An exposed β-strand edge poses a particular chemical problem: its backbone amides and carbonyls trade water for a binder only if that binder supplies well-aligned hydrogen bonds and also suits the side chains around them. Here the edge carries both charged and hydrophobic residues and lies between a helix and loops. It belongs to a Streptomyces glycoside hydrolase family 20 zincin-like fold domain-containing protein, and the binder is a nanobody.

Target sequence: MPAPTDWTPGPGHYRHTRATRLVADGPEERRVAGTLADDLRAAGHGTVPAVRGGARTGDIVIDVRPDRASLNTEGYELRSGARLSVTAATDTGTFCGTRTVLQLLGRP

Starting nanobody: QVQLVESGGGVVQPGRSLRLSCAASGSVSSISQMGWYRQAPGKQRELVASIIIVISLTNYADSVKGRFTISRDNSKNTMYLQMNSLKPEDTAVYYCYALDYNTIRVGGPPEDAYWGQGTQVTVSS

Structure prediction before any mutation:
């Protein structure tokens, strides 16, 4: 039994690296990304730039999807793989998801 | 694969307590999140409580906050729901669920979840 498990989200491990960016296209996503960037720096993860456009391996993607009607106002989904996505129906939901991301990543 | 088996349901009077159990077997080390949903007759399933395993982060529906407590015993791969101060409105089939390690979902139905068979809770005088 592996204990403790070095938990990272997703199939094939999401890995936070020096090349990691926060991908946030809309104004709501960018506000959440800005707050997350500040929190990541405060937690010792260095400067993580917020960008627009296509995501790449290692990125954290913040995505407000109002069509996700099954998520409530504070609801969110974290999905990990080559990248880590934080998806919610509202900016409040994506913010809530970033709080969980911070706990999952911890301190370096 | 993960298999989930609920137990502990029954018929109780309002104001009483019940403790539900959900025993997990199979690929249990890959579970990221577990929780409970309930479904009353003629209604859709609704979240009761969830726990994100690695950080022990819990979430509860507003209707059960302060009355229900989710917990787990890692040595037995078992999750519990302590239900205190039961009300007739709590009458439902209670289902446990688990998510694979690549997904965490709070505040909505967990797509692609493993589900148990359900256990009936009836609160009536």
């Amino acid at each position: 039994m592996p204990a403790p498990t070095d938990w990272t989200p997703g199939p094939g491990h999401y890995r936070h690296t020096r090349a990691t960016r926060l991908v946030a296209d809309g104004p709501e996503e960018r506000r959440v990304a800005g707050t997350l960037a500040d929190d990541l720096r405060a937690a010792g993860h260095g400067t993580v730039p917020a960008v627009r456009g296509g995501a790449r391996t290692g990125d954290i993607v913040i995505d407000v999807r109002p069509d996700r009607a099954s998520l409530n106002t504070e609801g969110y989904e974290l999905r990990s793989g080559a990248r880590l996505s934080v998806t919610a129906a509202t900016d409040t939901g994506t913010f809530c998801g970033t709080r969980t991301v911070l706990q999952l990543l911890g301190r370096p | 694969q993960v298999q989930l088996v609920e137990s502990g349901g029954g018929v109780v009077q309002p104001g009483r307590s019940l403790r539900l159990s959900c025993a997990a077997s199979g690929s249990v080390s890959s579970i990221s999140q577990m929780g409970w949903y309930r479904q009353a007759p003629g209604k859709q399933r609704e979240l009761v409580a969830s726990i994100i395993i690695v950080i022990s982060l819990t979430n509860y529906a507003d209707s059960v906050k302060g009355r229900f407590t989710i917990s787990r015993d890692n040595s037995k791969n078992t999750m519990y729901l302590q239900m205190n101060s039961l009300k007739p409105e709590d009458t439902a089939v209670y289902y446990c669920y688990a998510l694979d390690y690549n997904t965490i979902r709070v505040g909505g139905p967990p797509e692609d979840a493993y589900w148990g068979q359900g256990t009936q809770v009836t609160v009536s005088s």

All structures are computed, and each change in binding reflects how a structure prediction model rates the interface, with nothing measured. Numbering is sequential along each chain rather than by an antibody scheme.

At the start, the binder's CDR3 loop runs along the edge, with Asn102, Ile104, Val106 and Gly107 making backbone hydrogen bonds to target Ser80, Leu78, Tyr76 and Asn72, respectively. Ile55 in CDR2 rests on the target helix. Each mutant is made from, and compared with, the best design so far, called the working design.

## Mutant 1: position 54

Val54→Pro in CDR2 leaves predicted binding about the same. Valine only grazes target Trp7 and Leu104, whereas proline settles against Leu104, and binder Tyr101 picks up target His13. These extra contacts bring no clear benefit, so the starting sequence remains the working design.

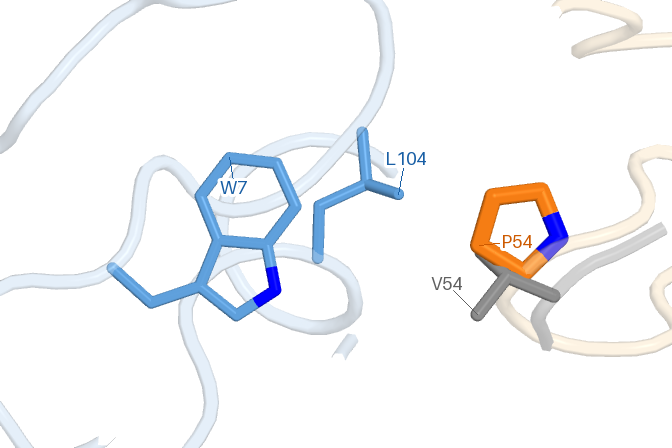
Val54→Pro beside target Trp7 and Leu104, with the old side chain gray, the new one orange and target residues blue. Dashes in these pictures mark polar contacts in a single prediction; only those that persist from model to model count as bonds in the text.

## Mutant 2: positions 55 and 107

Ile55→Leu + Gly107→Ser ranks far worse and is dropped. Leucine still meets target Gln103 and Leu104. Serine hydrogen-bonds to target Asn72 but loses glycine's backbone-to-backbone pairing with it, and binder Pro109 leaves target Ser70. The end of CDR3 may have shifted, though either mutation could be responsible.

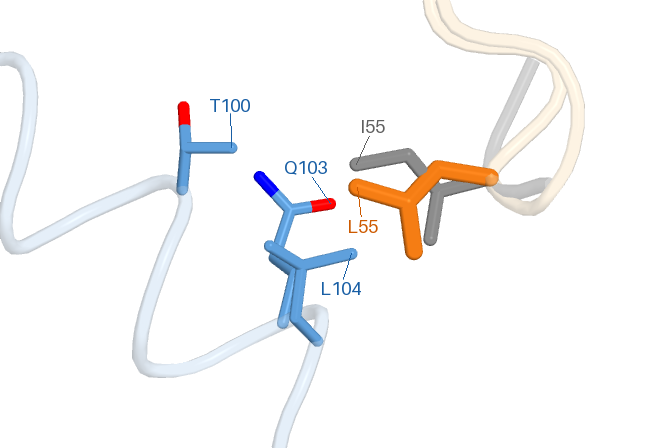
Ile55→Leu beside target Thr100, Gln103 and Leu104.

## Mutant 3: positions 54 and 108

Val54→Gln + Gly108→Trp comes out ahead in the prediction. Glutamine lies against target Trp7 and Leu104 and hydrogen-bonds to the backbone of Thr8. Where glycine hardly reached the target, tryptophan spreads over Arg68, Ser70, Gly75, Tyr76, Glu77, Thr87 and Ala88. Binder Gly107 gains hydrogen bonds to target Ser70 and Leu71, while binder Arg105 lets go of both residues.

A broad indole ring can cover backbone and side-chain carbons alike, which plausibly helps, although this mutant cannot separate the two contributions. Both mutations enter the working design.

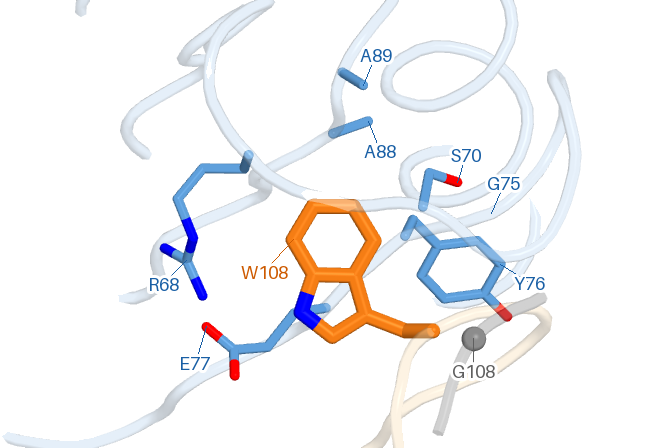
Gly108→Trp among target Arg68, Ser70, Gly75, Tyr76, Glu77 and Ala88.

## Mutant 4: positions 54 and 101

With Gln54→Asn + Tyr101→Gln, the ranking hardly moves, and neither is kept. The shorter asparagine loses the hydrogen bond to target Thr8 and only brushes Leu104. Gln101 gives up nearly all of tyrosine's contact with the target from Pro9 to Gly12. These contacts look dispensable, which points indirectly to Trp108 as the source of the previous gain.

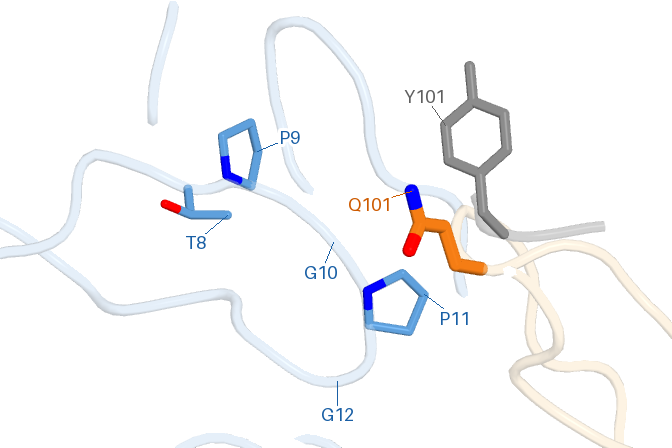
Tyr101→Gln beside the target segment from Thr8 to Gly12.

## Mutant 5: position 107

Gly107→Lys yields neither a predicted gain nor a loss. Lysine leans on target Asn72 and forms a salt bridge with Glu74, but the backbone hydrogen bonds to target Ser70 and Leu71 disappear. The exchange seems to cancel out, and the working design stands.

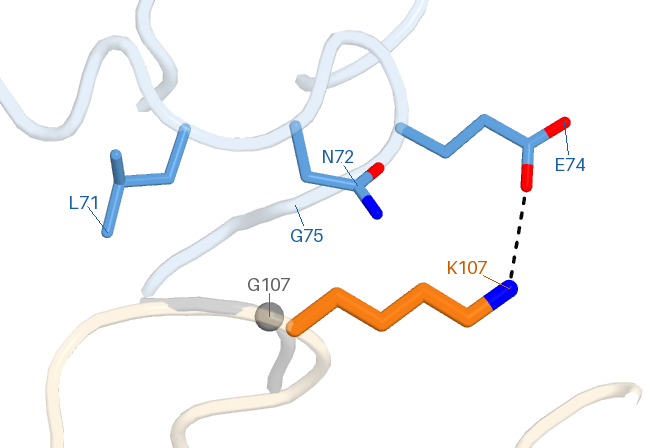
Gly107→Lys near target Leu71, Asn72 and Glu74.

## Mutant 6: position 32

Predicted binding is weaker with Ser32→Asp in CDR1, so serine stays. Serine skims target Pro9, and aspartate makes no steady contact with the target. So small a change in contacts does not explain the loss.

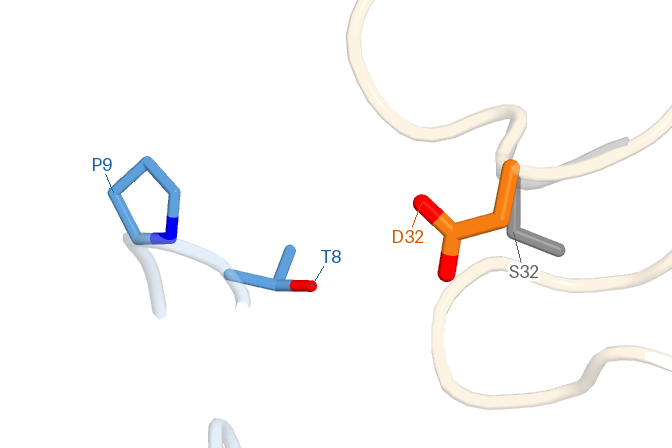
Ser32→Asp near target Thr8 and Pro9.

## Mutant 7: position 105

Arg105→Pro brings a large predicted loss and is discarded. Arginine lies against target Glu77 and forms a salt bridge with it; with proline, the model can no longer place the binder reliably. Proline both removes the charge and constrains the backbone in the middle of the paired strand, and either effect could be to blame.

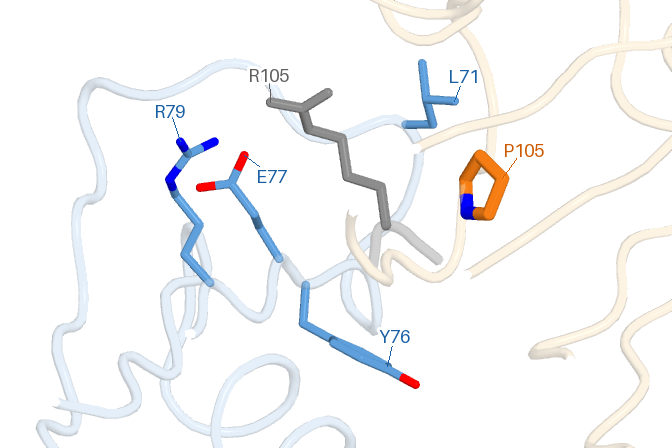
Arg105→Pro laid onto the earlier design's pose, beside target Tyr76, Glu77 and Arg79.

## Mutant 8: positions 102 and 108

Asn102→Asp + Trp108→Arg falls far behind in the prediction, and neither is kept. Aspartate preserves the backbone bond to target Ser80, but arginine retains only Ser70 from the target patch that tryptophan covered. Binder Gly107 and Pro109 also lose contacts with that target loop. A flexible, charged side chain probably suits the patch poorly, though the new acid at 102 may share responsibility.

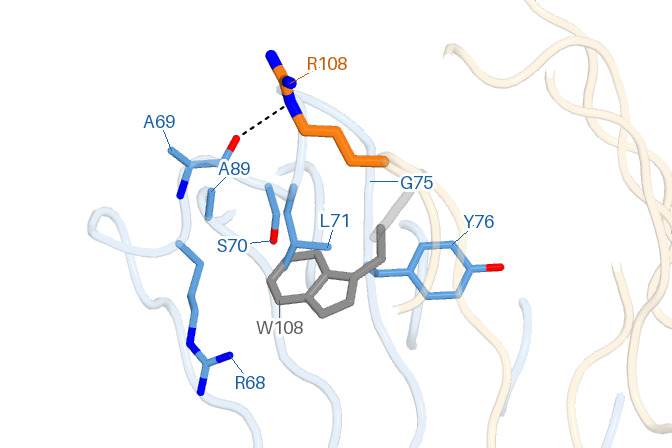
Trp108→Arg among target Arg68, Ala69, Ser70, Leu71 and Tyr76.

## Mutant 9: position 107

Gly107→Asn makes predicted binding stronger and joins the working design. Asparagine keeps the backbone hydrogen bonds to target Ser70 and Leu71 while adding contact with Asn72, and the binder's framework Leu47 now meets target Leu71. Lysine also reached Asn72 but sacrificed those bonds, so the advantage probably lies in adding a contact while preserving the backbone's partners.

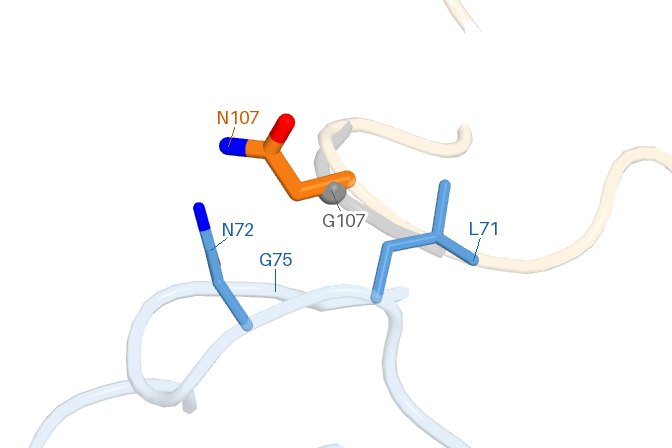
Gly107→Asn beside target Leu71, Asn72 and Gly75.

## Mutant 10: positions 52 and 101

Ile52→His + Tyr101→Phe ranks much worse and is set aside. Isoleucine lightly touches target Tyr76 and Thr100, whereas histidine finds no lasting partner. Tyrosine now only skirts target Trp7 and Ser80, and phenylalanine rests on Pro11 instead. Binder Gln54 and Ile104 lose their packing on target Leu104 and Leu78, respectively, which suggests a disturbance spreading beyond the mutated sites.

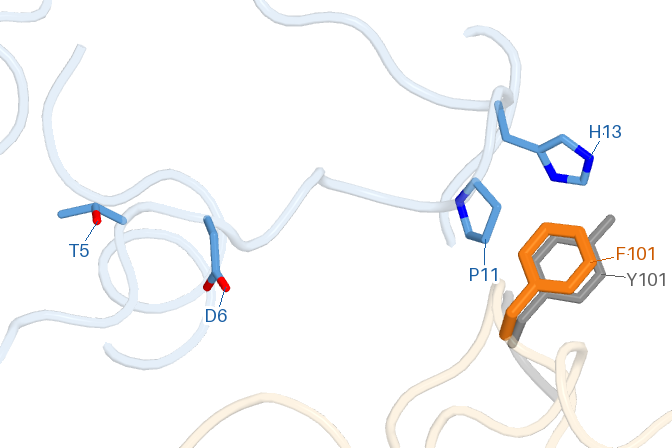
Tyr101→Phe near target Thr5, Asp6, Pro11 and His13.

## Mutant 11: positions 52 and 101

For Ile52→Trp + Tyr101→Leu, predicted binding is far weaker, and the working design is unchanged. The original residues have only marginal target contacts, yet the mutant has no dependable docked arrangement. Since Tyr101 was replaced without cost in mutant 4, suspicion falls on losing Ile52, which may support the binder's own loops. No mutant tests it alone.

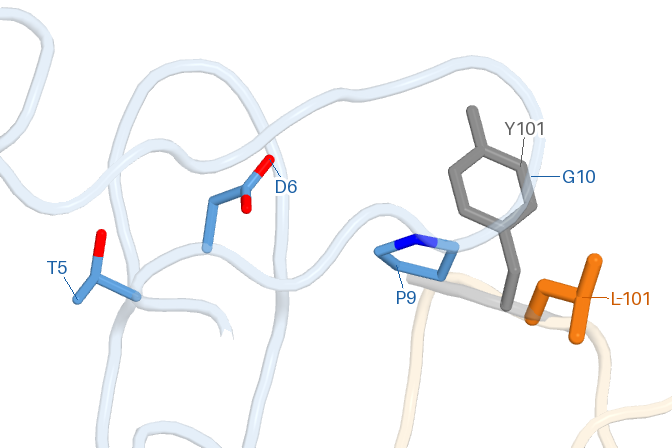
Tyr101→Leu near target Thr5, Asp6, Pro9 and Gly10.

## Mutant 12: position 104

Ile104→Met comes out level in the prediction and is not adopted. Methionine keeps both the backbone bond and the packing with target Leu78 and extends to target Leu104, while binder Leu57 meets target Thr100. Either hydrophobic side chain appears adequate here.

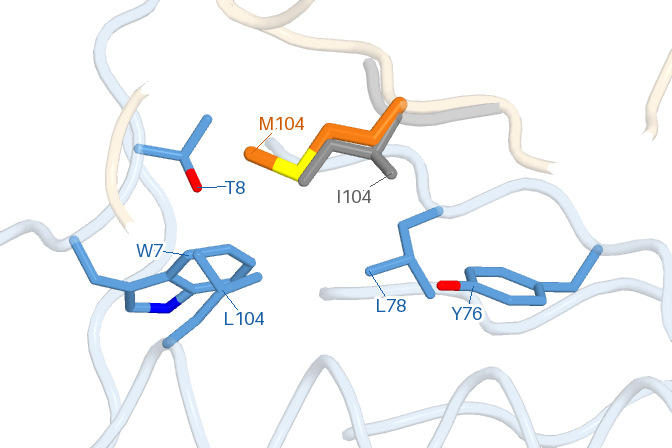
Ile104→Met among target Trp7, Tyr76, Leu78 and Leu104.

## Mutant 13: position 105

Arg105→Lys ranks about the same, so arginine remains. Lysine reproduces the salt bridge to target Glu77 and likewise sits near the positive target Arg79, which now pairs with binder Asp112. Set beside the proline result, this suggests that either long, positive side chain serves.

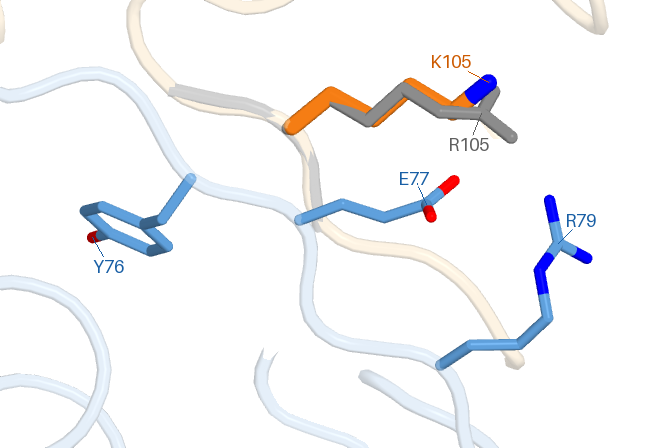
Arg105→Lys beside target Tyr76, Glu77 and Arg79.

## Mutant 14: positions 103 and 108

Thr103→Tyr + Trp108→Val makes little difference to predicted binding and is not carried forward. Tyrosine replaces threonine's hydrogen bond to target Arg79 with packing, and binder Arg105 no longer sits close to that like charge. Valine covers a smaller target patch of Ser70, Gly75 and Tyr76. A compact nonpolar residue may suffice at 108, or tyrosine may offset a loss there.

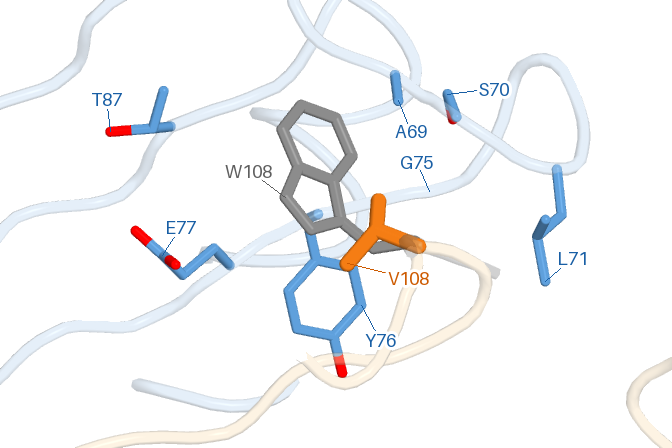
Trp108→Val among target Ser70, Gly75, Tyr76, Glu77 and Thr87.

## Mutant 15: position 102

Asn102→Gly is neutral in the prediction, leaving the working design as it is. The bond to target Ser80 runs from backbone to backbone and survives, which likely explains why the side chain can go.

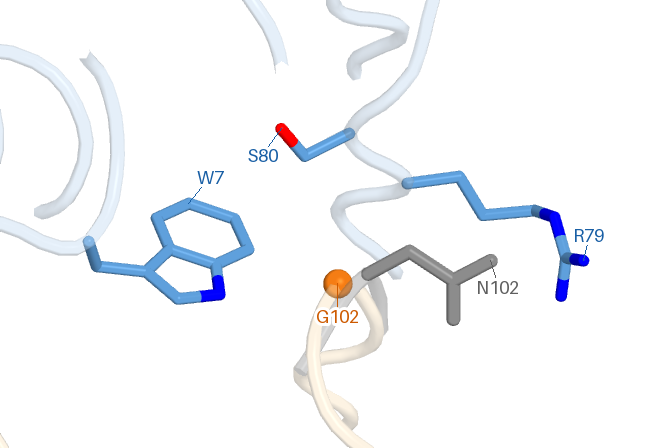
Asn102→Gly near target Trp7, Arg79 and Ser80.

## Mutant 16: positions 105 and 109

Arg105→Pro + Pro109→Asn comes out far behind in the prediction. In the working design, Arg105 pairs with target Glu77 and Pro109 lies on target Ala69 and Leu71, but the mutant's placement is too uncertain to assign contacts. Proline at 105 did this alone, so little can be inferred about position 109.

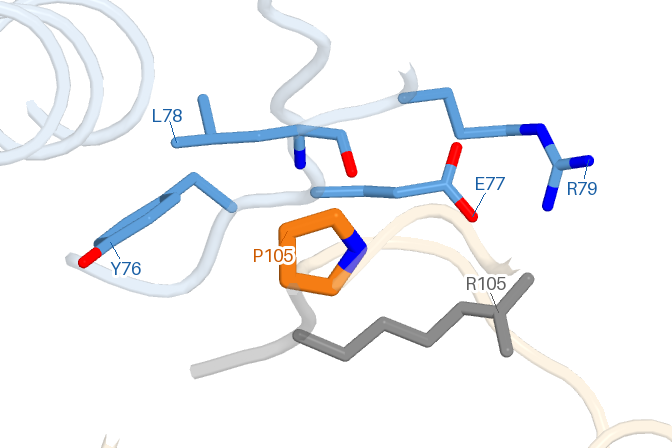
Arg105→Pro overlaid on the earlier design's pose, with target Tyr76, Glu77, Leu78 and Arg79.

## What the predictions favor

The best design overall is mutant 9, which carries Val54→Gln + Gly107→Asn + Gly108→Trp. It ranks far better than the start, and its interface is confidently predicted.

Final sequence: QVQLVESGGGVVQPGRSLRLSCAASGSVSSISQMGWYRQAPGKQRELVASIIIQISLTNYADSVKGRFTISRDNSKNTMYLQMNSLKPEDTAVYYCYALDYNTIRVNWPPEDAYWGQGTQVTVSS

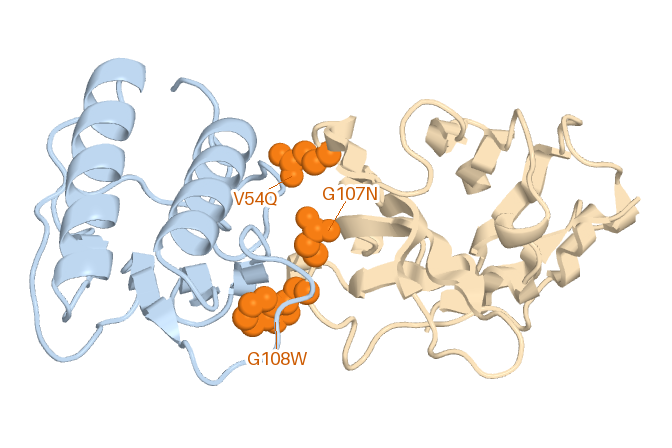
The final complex, with the target pale blue, the binder pale orange and side chains that differ from the start as orange spheres.

The predictions favor an extended CDR3 whose backbone at 102, 104 and 106 pairs with target Ser80, Leu78 and Tyr76. Along it, they favor isoleucine or methionine at 104 and arginine or lysine at 105, facing target Glu77. Beyond it, they favor asparagine at 107 with its backbone bonds intact, and probably a nonpolar side chain at 108, where tryptophan covers the most surface. Binder Val106 and Ile55 supply further hydrophobic contact, though neither is varied alone. Positions 54 and 102 tolerate some variety, as 101 appears to.

The predictions argue against proline at 105 and aspartate at 32. Paired mutations also warrant caution about replacing Ile52, combining Leu55 with Ser107, or combining Asp102 with Arg108. Extra contacts often leave predicted binding unchanged, and the ones associated with gains come with backbone hydrogen bonds to the target's strand and adjoining loop in place.